# Designing a Nanobody Paratope for an Aspartate Kinase Surface

The target is an aspartate kinase from Synergistales, an enzyme of amino acid biosynthesis; the sequence shown may be only one domain of it. The binder is a nanobody, and its three CDR loops face a patch built from a helix, neighbouring strands and the loops beside them.

The patch poses a mixed chemical problem. Greasy side chains lie close to charged ones of both signs, and a strand offers backbone groups that want hydrogen-bond partners. A binder must cover the grease, match the charges and pair with the strand, all with the same few loops.

Structures and rankings alike were computed, with binding judged from predicted interfaces, and nothing here was measured in a laboratory.

Target sequence: MSKAADKPETFDGRAVDSVTCDRDVAKVAILGVPDVPGIAARLFSRLAERDIKVGMIIQSIMRGGVNDIAFLVRRDILGKAIEACREVAKEIGSQGVTFDAEIGRVTVTGPGVSERPEVPYRVFSTLAQEGINIDMISSTHESITCVVESSDVERAAQALRRCFLS

Starting binder sequence: QVQLQESGGGLVQAGGSLRLSCAKSGRTGSLFAAGWFRQAPGKEREFVAAIRLYSGSTNYADSVKGRFTILRDKGMNTAYLQMNSLEPEDTAVYYCAAKLVDRGDPDEFDFWGQGTQVTVSS

The predicted pose of the binder on its target:
């Protein structure tokens, strides 16, 4: 780190600790889920009965009293998850099931994620500058995870490392 | 928007073989299923074969069982149709079809290709 008055444009290394990527994921989505109390509990109880571990559960805001629910699974259980979702979709009166196996995720981890408001901005602007579309976003106190096309995963990770870890 | 483009059609003598391919462009998620339909002149479009891309489960019209095989692309993007022991009655325009959303009806397909001509001569 320079001690001169002209500070570097890069972040302090303690703001972001790591950028990691993971291609062993697929998305399953249940479309047009009725917006009624308890519907998510019914969906995820059925998945739990089948020992289907899920991550990054996202509900899309929809018009007309329905919602889409999407989540990630490991690729080796994708077929099992799809079949479970097809059964649940009929039970709860949803409009259909889709999936996407051509994705991966990139995760930025560090205390700066919650402590420095410019860190989330820099994550999203970096991906935008690379022309990388983001399918799903999740955040925790110390992490931001972006789901992107599998072909973009390495480029996304490299750009984010350049932004935060160089 | 999924767009589908067939290839591999052409003229072949009876008893011969062809492989039809289906190219997919556009990014809207993974296809749930792919299928092939055909339409001979003056007839209605008819089902030939389908495959669920996530599982490999297949279904065939009775008229093609044992002669045609639908095969997954290894990338699970589309399907090929291997047509063996072709007969003049197989002459038709062949259409690739794709299902993006499973709504519980195995016969529903969302997207269709432009078609490729297969002509089987005696």
């Amino acid at each position: 780190m320079s001690k001169a008055a002209d500070k570097p444009e890069t972040f302090d290394g303690r703001a972001v600790d790591s950028v990691t990527c993971d291609r062993d994921v697929a998305k399953v989505a249940i479309l047009g889920v009725p917006d009624v109390p308890g519907i998510a509990a019914r969906l995820f109880s059925r998945l739990a009965e089948r020992d289907i571990k899920v991550g990054m559960i996202i509900q899309s805001i929809m018009r007309g009293g329905v919602n889409d629910i999407a989540f990630l699974v490991r690729r080796d259980i994708l077929g099992k998850a799809i079949e479970a979702c097809r059964e649940v979709a009929k039970e709860i009166g949803s409009q259909g099931v889709t999936f996407d196996a051509e994705i991966g995720r990139v995760t930025v981890t560090g205390p700066g994620v919650s402590e420095r408001p410019e860190v989330p901005y820099r994550v999203f602007s970096t991906l935008a500058q690379e022309g990388i579309n983001i399918d799903m976003i999740s955040s925790t106190h110390e992490s931001i995870t972006c789901v992107v096309e599998s072909s973009d995963v390495e480029r996304a990770a490299q750009a984010l490392r350049r932004c935060f870890l160089s | 928007q999924v767009q589908l483009q067939e290839s591999g059609g052409g003229l072949v003598q009876a008893g011969g073989s062809l492989r039809l391919s289906c190219a997919k462009s556009g990014r809207t998620g993974s296809l749930f299923a792919a299928g092939w339909f055909r339409q001979a002149p003056g007839k209605e479009r008819e089902f030939v074969a389908a495959i669920r891309l996530y599982s490999g489960s297949t279904n065939y019209a009775d008229s093609v069982k044992g002669r045609f095989t639908i095969l997954r692309d290894k990338g699970m993007n589309t399907a090929y149709l291997q047509m063996n022991s072709l007969e003049p009655e197989d002459t038709a325009v062949y259409y690739c079809a794709a299902k993006l959303v499973d709504r519980g009806d195995p016969d529903e397909f969302d997207f269709w290709g432009q078609g490729t001509q297969v002509t089987v001569s005696s």

Residues are numbered sequentially along each chain, not by an antibody scheme.

In the starting model, binder R27, S30 and F32 (CDR1) met target E149, the F99–A101 stretch, and the I82/R86/F99 cluster respectively. Binder Y54 (CDR2) lay over the target helix near G79 and E83. In CDR3, binder V101 packed on target L31 and G96, while D102 paired with target R86. Binder R52 (CDR2) sat near R86 too, with the same charge. This design was the first parent.

## 1. F109Y

F109 lies in CDR3 and had no steady contact with the target. The edit adds a hydroxyl to the ring. The variant ranked level with the parent, so the edit is predicted to be harmless, and the parent stayed. Y109 made no steady contact either, which fits a position away from the interface.

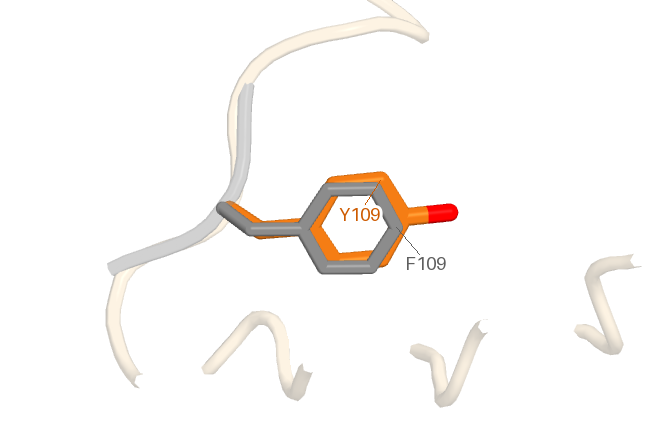
Close-up of F109Y, with the old side chain gray and the new one orange; target residues are blue in these views, but none is close enough to be drawn here. Each close-up shows one of several predicted models, with close polar atoms joined by dashes; a bond that most other predictions lack is treated as absent in the text.

## 2. S30D

S30 in CDR1 paired backbone to backbone with target F99, packed on F99 and D100, and used its side chain to hydrogen-bond the backbone of A101. The edit swaps a small neutral side chain for an acid. The variant ranked lower, and the parent was kept. D30 held both hydrogen bonds and also packed on A101, but its negative charge sat near target D100 and E102. Charge repulsion is the likely cost.

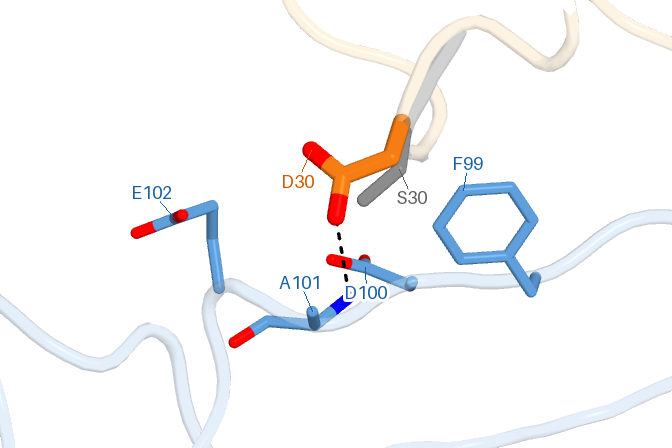
Close-up of S30D with target residues F99, D100, A101 and E102.

## 3. R27L and Y54F

R27 formed a salt bridge with target E149. Y54 packed on target G79, I82, E83 and F99 and hydrogen-bonded to E83. Together, the edits remove a charge and a hydroxyl. The variant is expected to be a weaker binder, and the parent stayed. L27 had no steady contact, and F54 packed only on target L78 and G79, although binder F32 gained packing on V97 and T98. Lost polar pairing probably contributed, but the two edits cannot be separated.

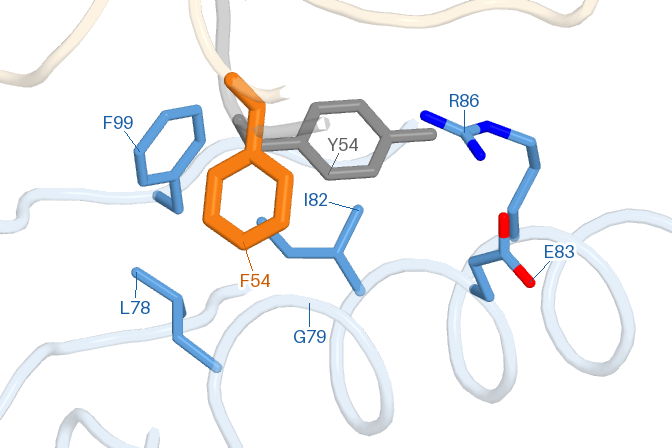
Close-up of Y54F with target residues L78, G79, I82, E83, R86 and F99.

## 4. R27H and D102E

R27 again began with its salt bridge to target E149. D102 packed on and salt-bridged target R86, and paired backbone to backbone with V97. The D102E edit keeps the acid but lengthens it. The pair of edits is predicted to weaken binding, so the parent was unchanged. H27 only grazed E149, and E102 kept the V97 pairing without the salt bridge. The loss of charge pairing is a plausible reason, with blame shared between the edits.

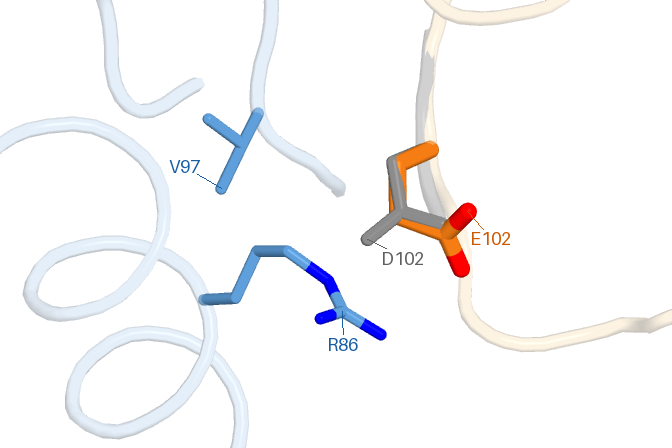
Close-up of D102E with target residues R86 and V97.

## 5. F32Y and V101L

F32 packed on target I82, R86 and F99, and V101 packed on L31 and G96. One edit adds a hydroxyl, the other enlarges an aliphatic side chain. The variant ranked far lower, and the parent was retained. Neither new residue could be placed with confidence, so the contacts do not explain the drop or divide it between the edits.

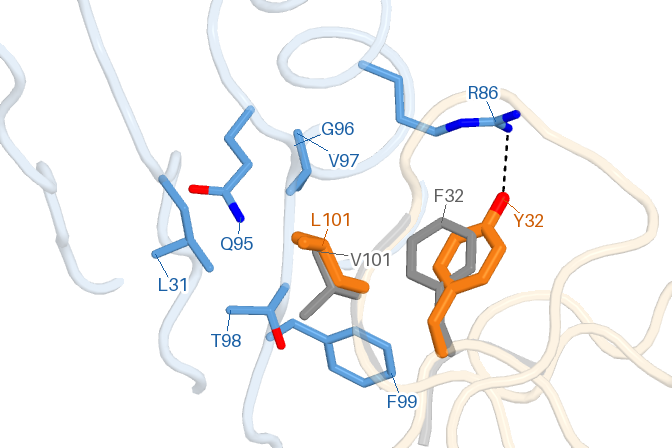
Close-up of F32Y and V101L with target residues L31, R86, Q95, G96, V97, T98 and F99.

## 6. F32Y

Here the F32 edit stood alone, starting from the same packing on target I82, R86 and F99. It is predicted to be harmful, and the parent stayed. Y32 gained a hydrogen bond to R86 and still packed on R86 and F99, but not on I82. A polar hydroxyl in a greasy spot probably cost more than the new bond repaid. The drop was smaller than in the previous variant, so V101L, alone or in combination, appears to have added harm there.

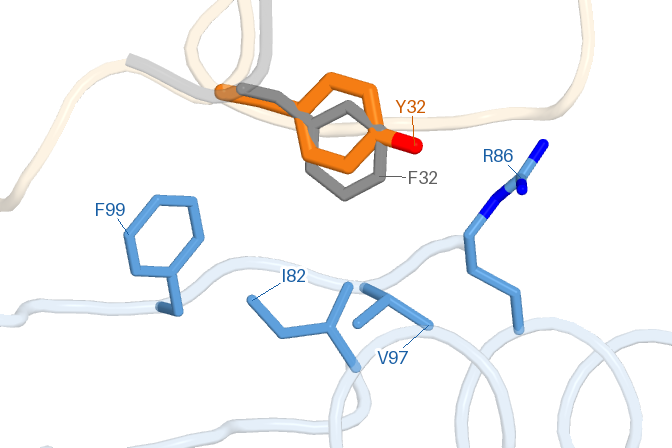
Close-up of F32Y with target residues I82, R86, V97 and F99.

## 7. D102S

D102 held target R86 by packing and a salt bridge, and V97 by backbone pairing. The edit replaces the acid with a short neutral side chain. This variant is expected to be a far weaker binder, and the parent was kept. The binder shifted: S102 paired with the backbone of A101 instead, S30 no longer packed on D100, and V101 left L31. Serine carries no charge to answer R86, the likely root of the loss.

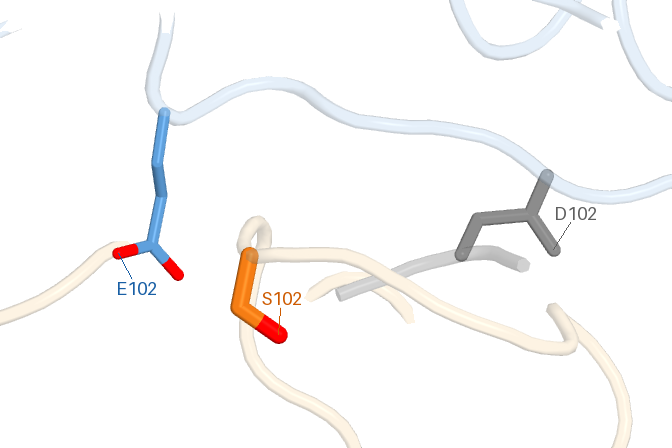
Close-up of D102S, with the old binder laid onto the new pose and target residue E102 drawn.

## 8. T28G

T28 in CDR1 had no steady contact with the target. The edit removes its whole side chain. The variant ranked higher and became the new parent. G28 touched nothing steadily either, but R27 now packed on target N133, Y54 hydrogen-bonded to R86, and the backbone of binder K74 hydrogen-bonded to target R75. The benefit seems indirect, perhaps through a more flexible loop.

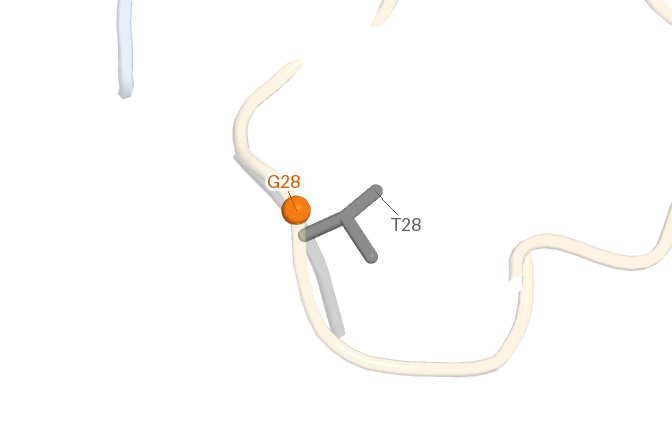
Close-up of T28G, where no target residue is close enough to be drawn.

## 9. R27N, L100V and D102P

In the new parent, R27 packed on target N133 and salt-bridged E149. The backbone of L100 hydrogen-bonded to T98, and D102 held R86 and V97. The three edits together are predicted to weaken binding greatly, so the parent stayed. The binder settled in a different pose: N27 and V100 had no steady contact, while P102 paired with the A101 backbone and packed on target E102. Losing two charged side chains probably hurt, though no single edit can be blamed.

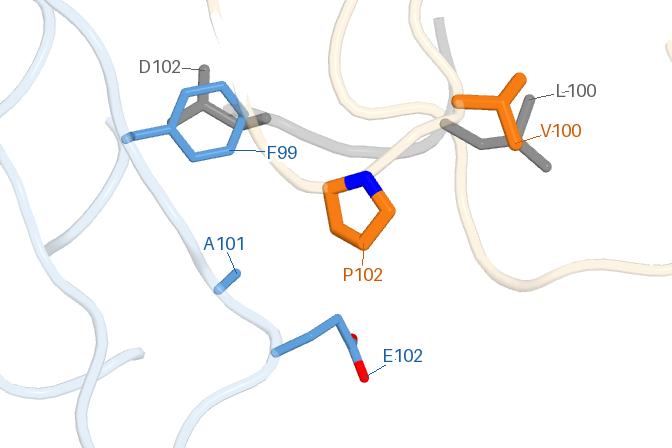
Close-up of L100V and D102P, with the old binder laid onto the new pose and target residues F99, A101 and E102 drawn.

## 10. R52L, L53M and K99R

R52 sat close to target R86, like charge facing like. L53 in CDR2 and K99 in CDR3 had no steady contact. The combined edits are predicted to strengthen binding, and the variant became the new parent. L52 only grazed R86, which relieved one repulsion, but R99 brought another positive charge near the same residue. Contacts from K74 to R75 and from M76 to L78 also disappeared. The contacts therefore do not explain the gain cleanly, and the edits share the credit.

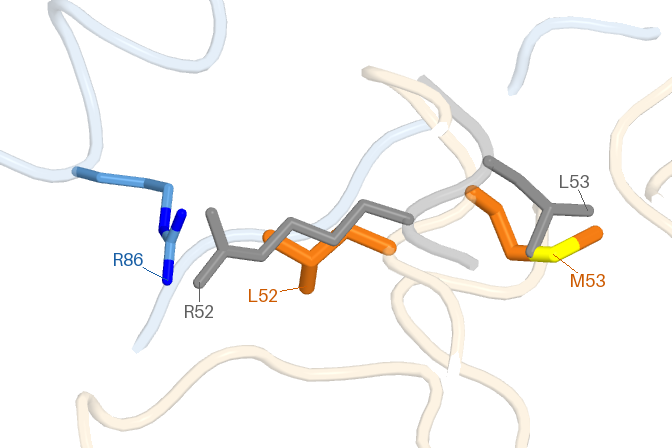
Close-up of R52L and L53M with target residue R86.

## 11. L31I and A33G

Binder L31 in CDR1 only brushed target F99, and A33 had no steady contact. One edit reshapes an aliphatic side chain, and the other removes a methyl group. The variant ranked higher and was carried forward as the parent. I31 and G33 touched no more than their predecessors, and D102 lost its packing on R86 while keeping the salt bridge. The contacts leave this gain unexplained.

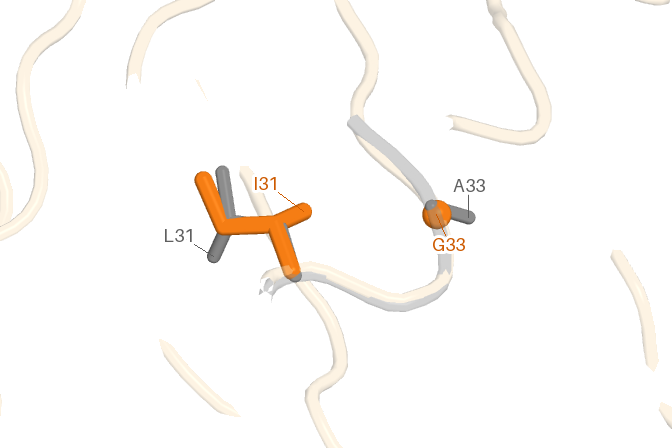
Close-up of L31I and A33G, where no target residue is close enough to be drawn.

## 12. I31E, F32M and D102Y

I31 brushed target F99. F32 packed on I82, R86, V97 and F99, and D102 salt-bridged R86 and paired with the V97 backbone. This triple variant is expected to be a far weaker binder, and the parent stayed. E31 still only brushed F99, and M32 covered I82, V97, T98 and F99. Y102 packed on and hydrogen-bonded to R86 and kept the V97 pairing. Neutral tyrosine cannot replace the salt bridge, a probable part of the loss.

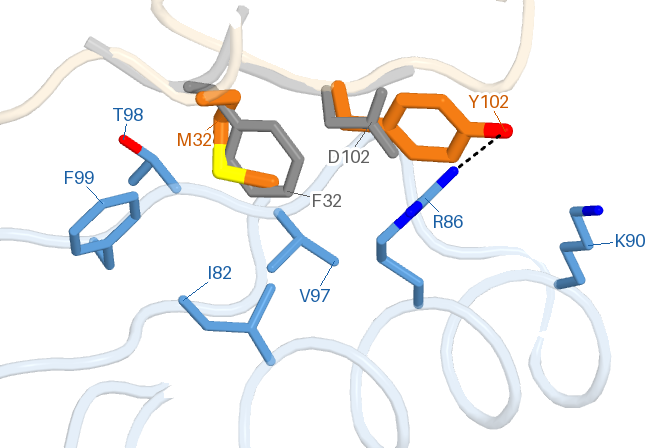
Close-up of F32M and D102Y with target residues I82, R86, K90, V97, T98 and F99.

## 13. Y54E and D102G

Y54 packed on target G79, I82, E83, R86 and F99 and hydrogen-bonded to E83 and R86. D102 held R86 and V97 as before. The variant ranked far lower, leaving the parent in place. In a different pose, E54 had no steady contact and G102 paired only with the A101 backbone. The design lost both an aromatic ring and an acid, and either loss could matter.

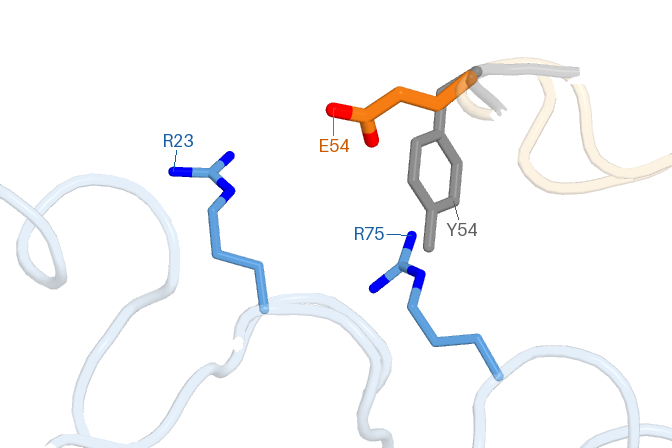
Close-up of Y54E, with the old binder laid onto the new pose and target residues R23 and R75 drawn.

## 14. G29Y and F32Y

G29 in CDR1 brushed target F99 and D100, while F32 packed on I82, R86, V97 and F99. Both edits introduce tyrosine. Together they are predicted to be harmful, and the parent was kept. Y29 packed on target K27, A29, T98 and F99, and Y32 hydrogen-bonded to R86 while packing on I82 and F99. More contact did not mean a better rank. As in the single F32Y variant, a hydroxyl at this greasy position is a likely cost.

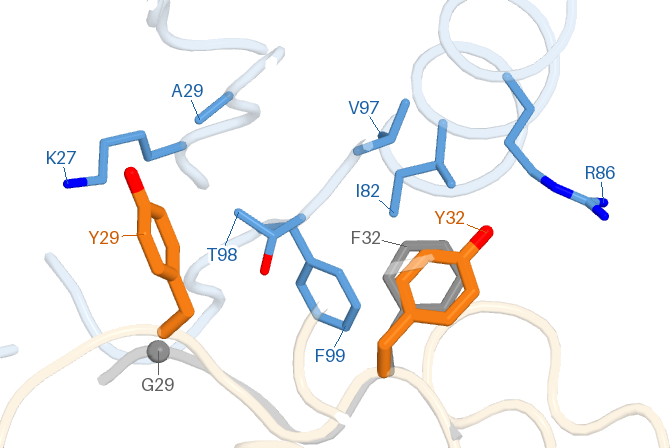
Close-up of G29Y and F32Y with target residues K27, A29, I82, R86, V97, T98 and F99.

## 15. S30W, F32E and L52F

S30 hydrogen-bonded to target F99 and A101 and packed on F99. F32 filled the I82/R86/V97/F99 cluster, and L52 grazed R86. The combined edits are predicted to weaken binding greatly, and the parent did not change. None of the three new side chains could be placed reliably, so contacts offer no explanation. A charged E32 in a greasy site is one plausible contributor.

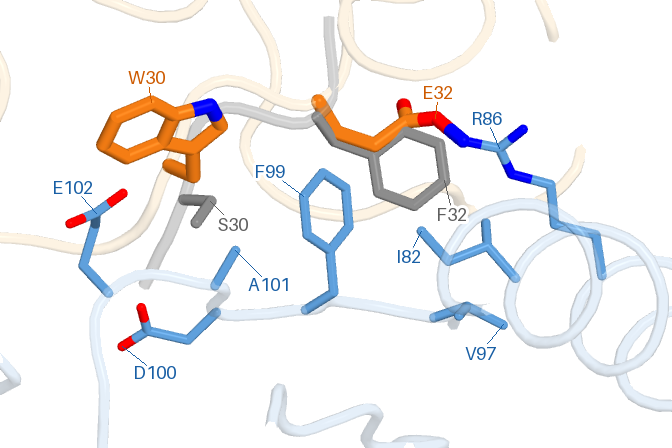
Close-up of S30W and F32E with target residues I82, R86, V97, F99, D100, A101 and E102.

## 16. F32L, V101T and R103H

F32 packed on its usual four target residues, V101 on L31 and G96, and R103 in CDR3 grazed Q95 and G96. This variant is expected to be a far weaker binder, so the parent stayed. L32 packed only on F99, and T101 only on G96. The side chain of H103 gained a hydrogen bond to the Q95 backbone. Reduced greasy packing probably outweighed that bond, though the edits were not tested apart.

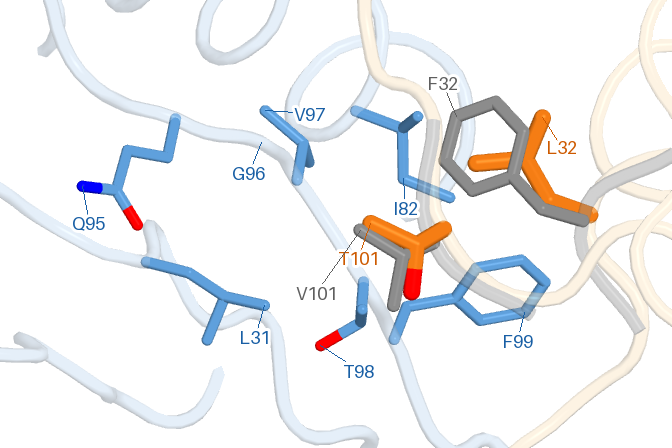
Close-up of F32L and V101T with target residues L31, I82, Q95, G96, V97, T98 and F99.

## 17. S30D

The edit from the second variant returned in the improved parent, where S30 still hydrogen-bonded to target F99 and A101 and packed on F99. Again it ranked lower, and the parent was kept. D30 preserved both hydrogen bonds and added packing on D100, but sat near the negative charges of D100 and E102. Repulsion remains the likely reason in both backgrounds.

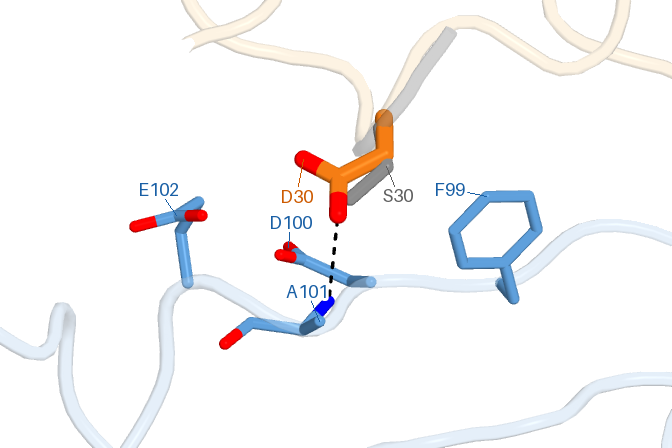
Close-up of S30D in the later parent with target residues F99, D100, A101 and E102.

## The best design

The overall best was the parent set by L31I and A33G, which also carries T28G, R52L, L53M and K99R. It ranked far higher than the starting design.

Final binder sequence: QVQLQESGGGLVQAGGSLRLSCAKSGRGGSIFGAGWFRQAPGKEREFVAAILMYSGSTNYADSVKGRFTILRDKGMNTAYLQMNSLEPEDTAVYYCAARLVDRGDPDEFDFWGQGTQVTVSS

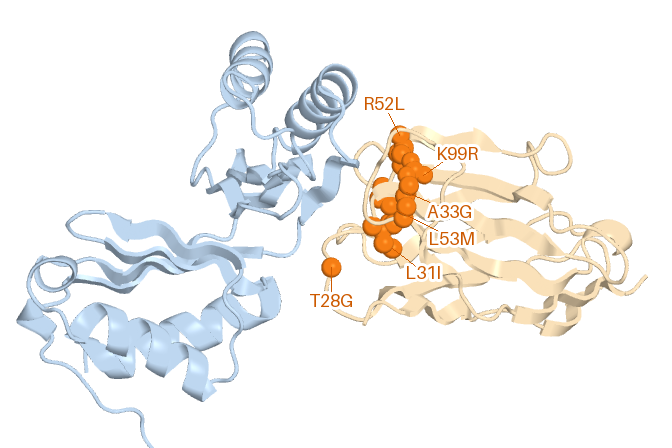
The whole final complex, with the target pale blue, the binder pale orange, and the side chains that differ from the start shown as orange spheres.

## What this target wants from a binder

The predictions favor a phenylalanine at binder position 32, over target I82, R86, V97 and F99. Tyrosine alone ranked lower there, and methionine, leucine and glutamate appeared only in losing combinations. At position 30 they favor a small, neutral serine; an acid ranked lower in both parents, near target D100 and E102.

At position 102 they favor aspartate, opposite target R86 and beside the V97 backbone. Serine alone was far worse. Every other replacement, even glutamate, also lost, but always alongside other edits. Tyrosine at 54 and valine at 101 look worth keeping for their packing, with less certainty, since neither was ever changed alone. The same caution applies to L100, whose backbone meets T98, and to R27, whose salt bridge to E149 is not among the confident contacts of the final model.

Positions without strong contacts can still matter: glycine at 28 ranked higher by itself, and the edits at 31, 33, 52, 53 and 99 helped as groups. What to avoid is an acid near D100 and E102, a polar group in the greasy spot under F32, and the loss of the negative charge facing R86. A new hydrogen bond or a larger contact area is not enough if it costs one of these.